Scientist: A phenylalanine sits on a strand amid acidic residues in this site on a TY-Chap central domain-containing protein from unclassified Actinomycetes.

The target is: MTLIPNLVEQIPGRVLELGVEELRESLREILFNLDSAVEDLADGTMRIAYNNTAVFVDVGAQALGESIVRTLVTIASPVLREVVISSPLCEWIATNGWRYVFGHVTLDAFMGIGEIEFQHRLLGEHLEADEFEASVLAVVGTADQLVETLQARFGGLRYTD

The starting minibinder is: MKHNLFNWMRIFRKLFRNARENGGDPEIIILMARVFMEFRELVKEFSKNGEPDILLSPEEFAELLEDIAEKYGNRDEAKEVVRIFRRFVRD

Co-folded model of the target and the binder:
Amino acid sequence: MTLIPNLVEQIPGRVLELGVEELRESLREILFNLDSAVEDLADGTMRIAYNNTAVFVDVGAQALGESIVRTLVTIASPVLREVVISSPLCEWIATNGWRYVFGHVTLDAFMGIGEIEFQHRLLGEHLEADEFEASVLAVVGTADQLVETLQARFGGLRYTD
Amino acid sequence: MKHNLFNWMRIFRKLFRNARENGGDPEIIILMARVFMEFRELVKEFSKNGEPDILLSPEEFAELLEDIAEKYGNRDEAKEVVRIFRRFVRD
């Protein structure tokens, strides 16, 4: 190893050899042990319902350079949808959305209407089951807590509304 | 496999974001935006009416997408939206 001047380029062959599908199946088994009602969606995302939200797990390849692809696990839970974009909302997200030990708040806005999620990403190549489980629980638990707080302040609809 | 309209909306939002980020045909991206906006209004109408959850298969959802897209684009453009969707979803 040329001493990590570009860590991703040091292991491109391993990333290409890791099957996104193989990792997805491994993570599905972990999710099934958490909740046997885990659901596969048409886009390959795996879903578990929880209180006022759900947790979605997606496994995909992420290009990090011309010849380097890494496996990325995205864990996301909806907080609100149909939220009108306002200065107070943007200020709250900018000052609070990054303060979590695991995960962060996202806002996906289109034409003045937004969707808020709580999200955490993991590299898949060396992901351990305990880290994945802890991340899933942290994401869905935090999102669930945020649903009531943010809806009361900013309106919008819950994932299940 | 069937999903309710909320799950289909989330899936289509991901598809639309992916198309915007990967530099697709601008006319198709604009059409997808109009389809997304009309689909959002449809979901709001079902929510207001308190109607039972509607479950759609990928094929049924593709038909819905095509119907909506034909309102705002030509037949070839609507077929392209459906083709993009079918590549995005798993069998």

Colleague: All structures and binding effects here are computed, not measured. Each step makes replacements in the binder and is compared with the reference, the best design so far.

Scientist: What does R13E do? Arg13, in the first helix, forms salt bridges with target Asp108 and Glu115.

Colleague: It is predicted to diminish binding sharply. No reliable pose emerges, probably because glutamate brings negative charge up against two carboxylates.

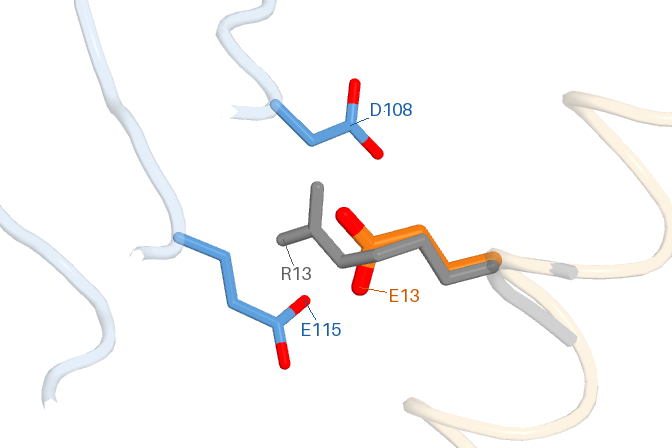
R13E beside target Asp108 and Glu115, with old side chains gray, new ones orange and target residues blue. Dashes in these pictures mark polar contacts in a single prediction; the text follows the consensus of the predictions, so the two can differ.

Scientist: And R40A? Arg40, in the second helix, pairs with target Glu82 and rests against Ile113.

Colleague: That is inferior by the score. Alanine only grazes Glu82, apparently lacking both the charge and the reach for those contacts.

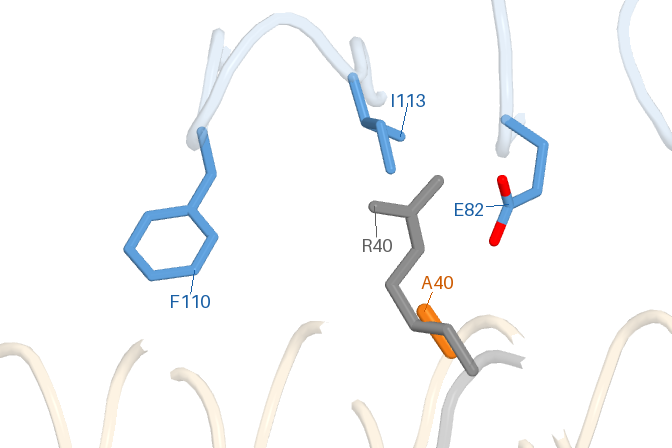
R40A with target Glu82, Phe110 and Ile113.

Scientist: In the first helix, Asn7 hydrogen-bonds to target Tyr159. What about N7D?

Colleague: It is predicted to boost binding and becomes the reference. Aspartate keeps that bond, meets target Leu41 and forms a salt bridge with Arg47, which plausibly outweighs repulsion from nearby Glu39. Binder Phe6 also gains contacts with target Tyr159 and Thr160.

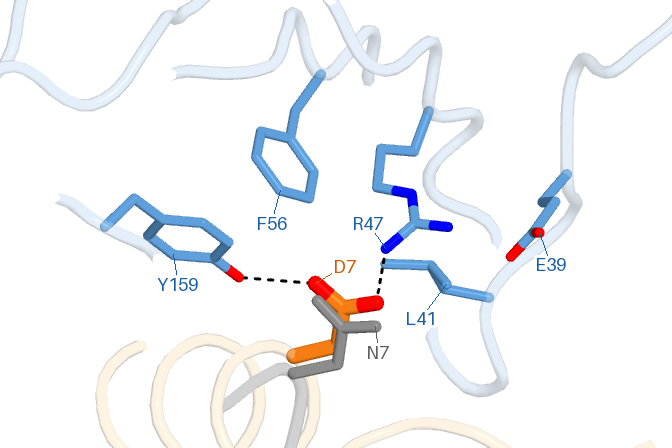
N7D with target Glu39, Leu41, Arg47 and Tyr159.

Scientist: Take D7E+I11L+F36P. Besides Asp7's contacts, Ile11 touches target Asp43, and Phe36, in the second helix, touches target Phe110.

Colleague: This is predicted to bind much worse. Glu7 keeps only the salt bridge, and Phe6 loses several contacts, although Leu11 and Pro36 still reach the target. The longer acid may fit poorly, or proline may disturb its helix.

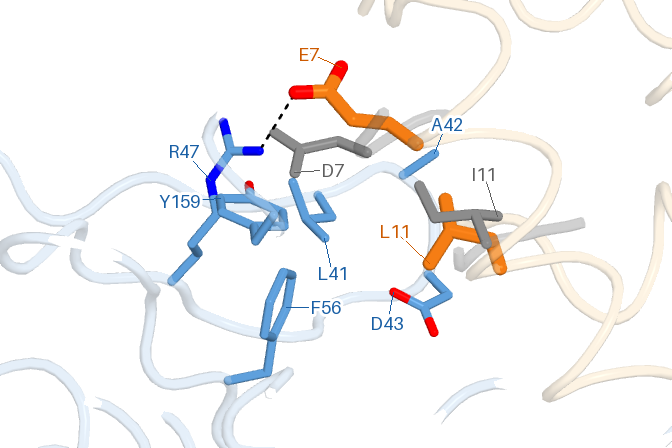
D7E and I11L near target Leu41, Asp43, Arg47 and Tyr159.

Scientist: How does F6Y+D7Y+K14Q fare? Phe6 lies against target Arg81 and Tyr159 through Asp161, Asp7 pairs with target Arg47, and Lys14 engages target Asp43, Asp58 and Thr45.

Colleague: It is far inferior by the score. The binder adopts another pose, with none of the three new residues in steady contact. Losing salt bridges at two positions could be responsible.

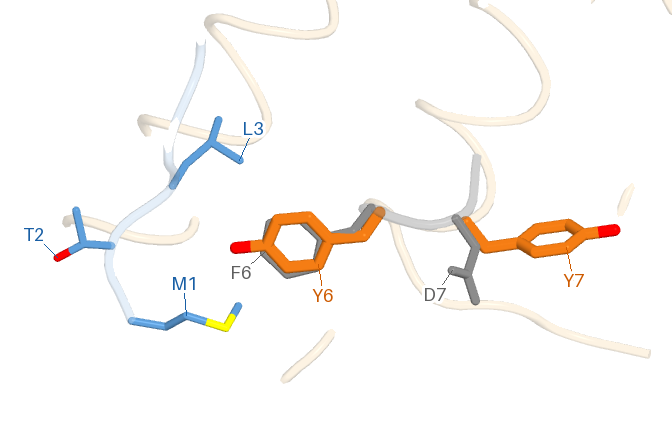
F6Y and D7Y with target Met1, Thr2 and Leu3.

Scientist: What of M1N+H3V+R13A? In the opening loop, Met1 brushes target Asp40 through Ala42, while His3 touches Leu41 and bonds to Ala42's backbone. Arg13 has its two acidic partners.

Colleague: Predicted binding is much worse, with no dependable pose. Removing Arg13's salt bridges is a plausible cause, but the loop replacements may contribute.

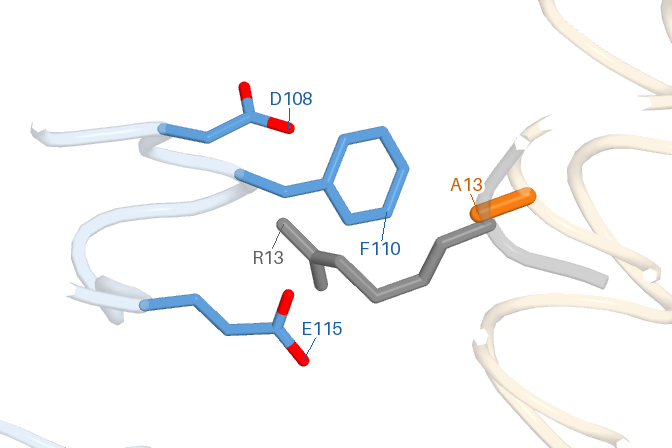
R13A with target Asp108, Phe110 and Glu115.

Scientist: Suppose I11K comes alone, where isoleucine lies against target Asp43?

Colleague: It is predicted to diminish binding greatly, and the pose becomes uncertain. The contacts don't explain this, since lysine might have paired with the acid. Perhaps the spot needs a compact, nonpolar side chain.

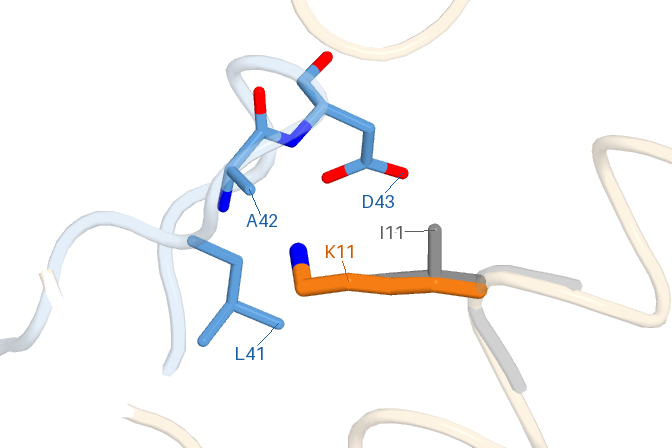
I11K near target Leu41, Ala42 and Asp43.

Scientist: Consider F6L+I11T+F36H. The old residues meet the target's Arg81 and Tyr159 region, Asp43 and Phe110, respectively.

Colleague: The combination is predicted to bind worse. Leu6 retains only Arg81, Thr11 hardly reaches the target, and His36 has no lasting contact. Binder His3 and Asp7 also lose hydrogen bonds. Thinner packing probably hurts, though no single replacement can be blamed.

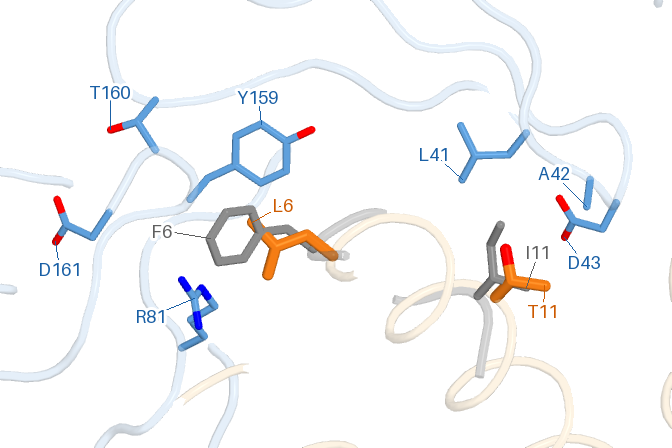
F6L and I11T with target Asp43, Arg81 and Tyr159.

Scientist: And D7P+R17Y+F36M? Asp7 holds target Arg47 and Tyr159, Arg17 in the first helix pairs with target Asp108, and Phe36 meets Phe110.

Colleague: By the score, it is greatly inferior. Pro7 merely skims target Leu41 and Arg47, Tyr17 hydrogen-bonds to Asp108, and Met36 still meets Phe110. Two salt bridges disappear, which may explain it, and proline could also strain the helix.

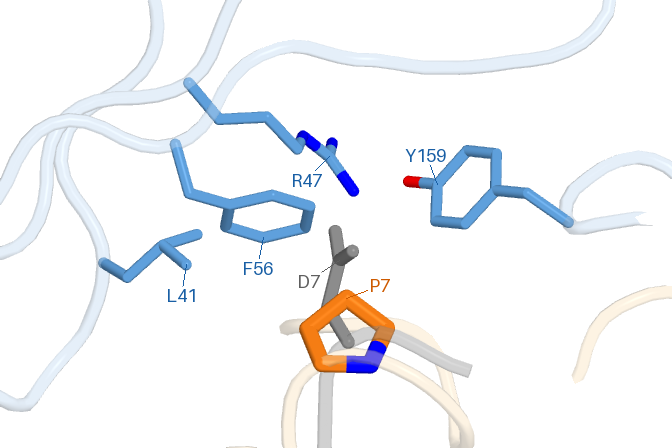
D7P with target Leu41, Arg47 and Tyr159.

Scientist: What happens with A33Q+S47Y+P58W? In the second helix, Ala33 starts out against target Phe110 and Ser47 bonds to Asp161's backbone. Pro58, in the third, grazes target Ala42.

Colleague: They are predicted to diminish binding. Gln33 touches Phe110 and Met111, Tyr47 leans on Asp161, and Trp58 finds no stable partner. Binder Phe6 and Arg10 lose contacts with target Tyr159, so the added bulk may shift the fit.

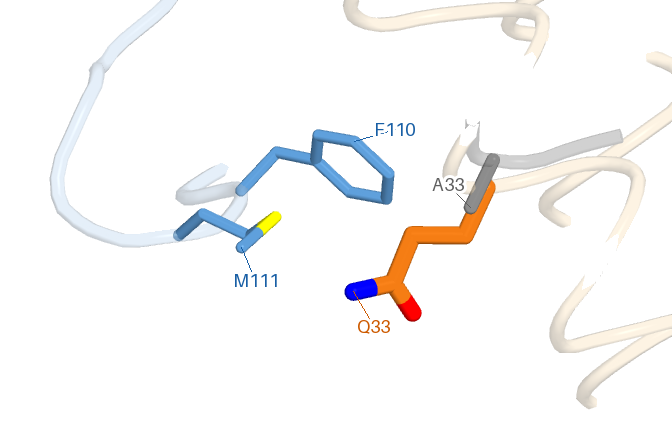
A33Q with target Phe110 and Met111.

Scientist: How about I11R+R17K+R40V, at the residues facing target Asp43, Asp108, and Glu82 with Ile113?

Colleague: That is predicted to bind far worse, without a trustworthy pose. It echoes the single replacements that put a positive charge at 11 or shortened Arg40, leaving Lys17's effect unknown.

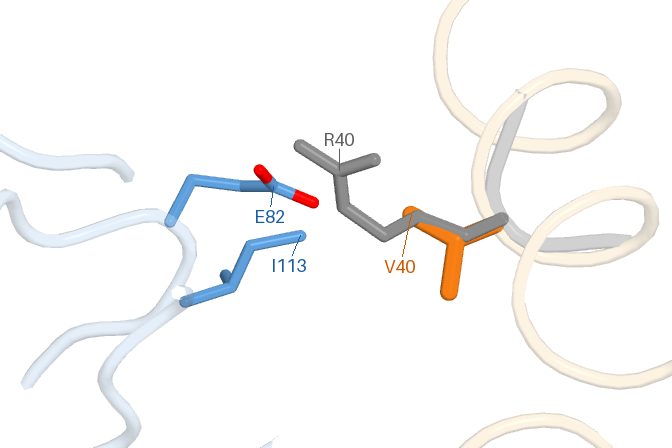
R40V with target Glu82 and Ile113.

Scientist: What does F36Y do to the ring facing target Phe110?

Colleague: The score is about level, so the reference stays. Tyrosine keeps the contact, suggesting that the ring does the work and the hydroxyl is tolerated.

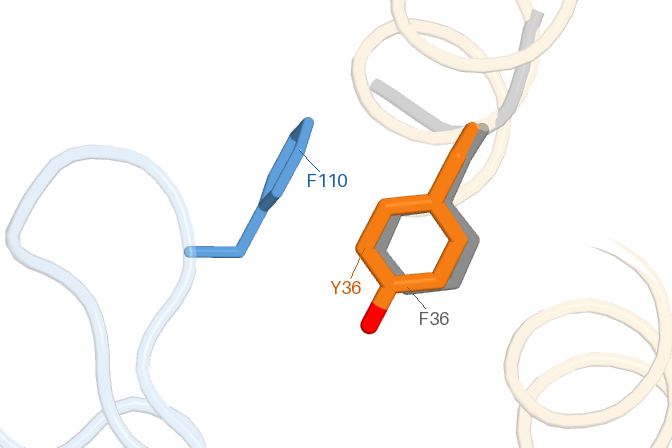
F36Y beside target Phe110.

Scientist: Then K14R+I30E+S47K? Lys14 engages target Asp43, Asp58 and Thr45, Ile30 in the second helix has no regular partner, and Ser47 bonds to target Asp161.

Colleague: This is superior by the score, and all three join Asp7 in the reference. Arg14 keeps both salt bridges but drops the Thr45 bond, Glu30 makes no steady contact, and Lys47 rests on Asp161. Binder Lys44 gains a salt bridge with target Glu82. Better charge pairing may help, but the credit cannot be divided.

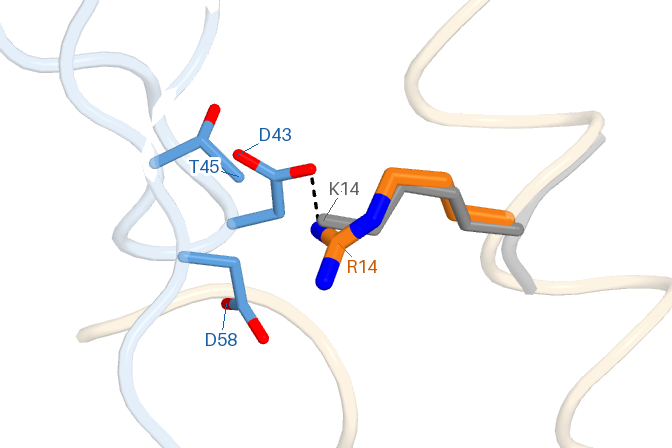
K14R with target Asp43, Thr45 and Asp58.

Scientist: And F36K, again opposite target Phe110?

Colleague: It is predicted to diminish binding substantially. Lysine scarcely touches Phe110, and binder Phe6 loses several contacts too. A flexible, charged chain seems a poor substitute for an aromatic face.

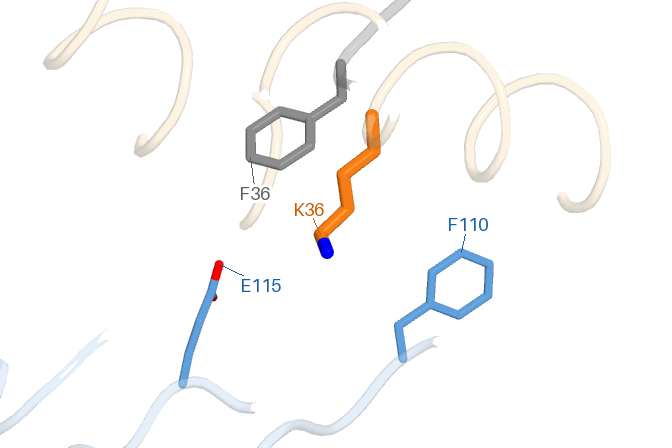
F36K with target Phe110 and Glu115.

Scientist: Binder Lys47 rests against target Asp161. What does K47T change?

Colleague: Predicted binding is essentially unchanged, and the reference keeps lysine. Threonine makes only faint contact with Asp161, so Lys47 probably contributes little.

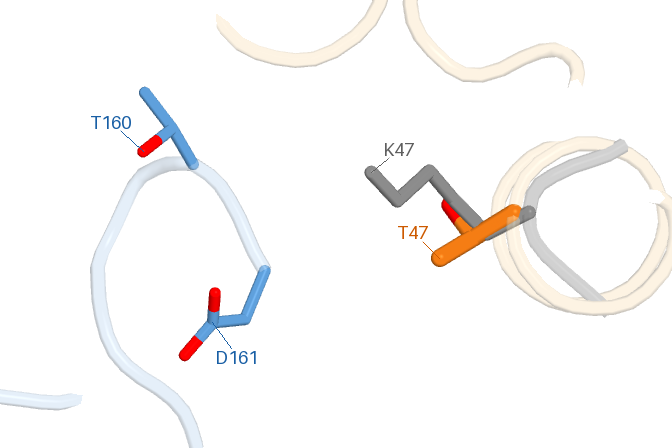
K47T with target Thr160 and Asp161.

Scientist: What about R10A+R13L+R40A? Arg10, in the first helix, pairs with target Glu117 and touches Phe56 and Tyr159. Arg13 pairs with target Asp108 and Glu115, and Arg40 with Glu82.

Colleague: It is predicted to bind worse. Ala10 loses contact, Leu13 meets target Phe110, and Ala40 touches Glu82. The lost salt bridges probably cost something, yet a pose survives, so Arg13 is not indispensable. Leucine's packing may partly compensate.

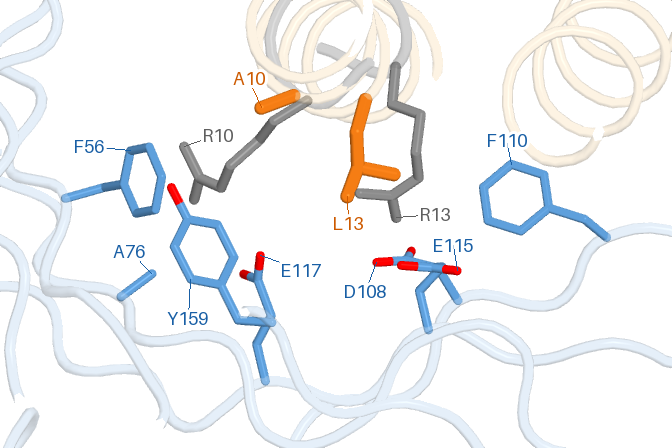
R13L and R10A with target Phe56, Asp108, Phe110, Glu115 and Glu117.

Scientist: Which design comes out best?

Colleague: The one carrying N7D+K14R+I30E+S47K, which has a confidently modelled interface and is predicted to bind far better than the start.

Its sequence is: MKHNLFDWMRIFRRLFRNARENGGDPEIIELMARVFMEFRELVKEFKKNGEPDILLSPEEFAELLEDIAEKYGNRDEAKEVVRIFRRFVRD

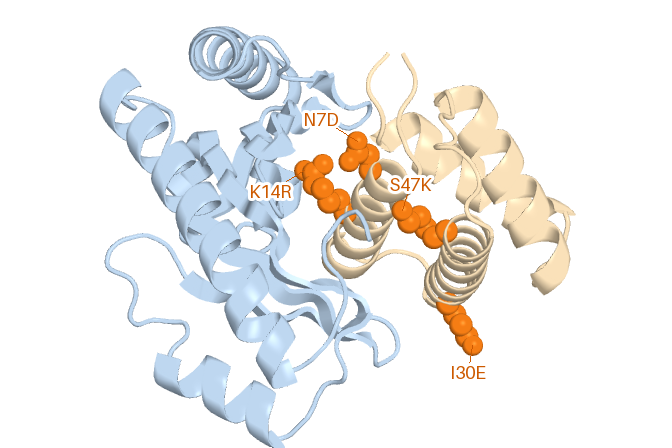
The final complex, with the target pale blue, the binder pale orange and side chains that differ from the start as orange spheres.

Scientist: So what does this target want from a binder?

Colleague: The predictions favor positive side chains facing its acids: binder Arg10 at Glu117, Arg13 at Asp108 and Glu115, Arg14 at Asp43 and Asp58, Arg17 at Asp108, and Arg40 and Lys44 at Glu82. Of these, only Arg13 and Arg40 have support from single replacements. Binder position 7 favors aspartate, which engages target Arg47 and Tyr159.

They also favor nonpolar packing, with phenylalanine or tyrosine at binder position 36 against target Phe110, isoleucine at 11 and, less certainly, phenylalanine at 6. Binder position 47 accepts lysine or threonine. They argue against an acid at 13, a short side chain at 40, and lysine at 11 or 36, while helix prolines remain suspect. Even on this acidic surface, positive charge appears to help only where it fits.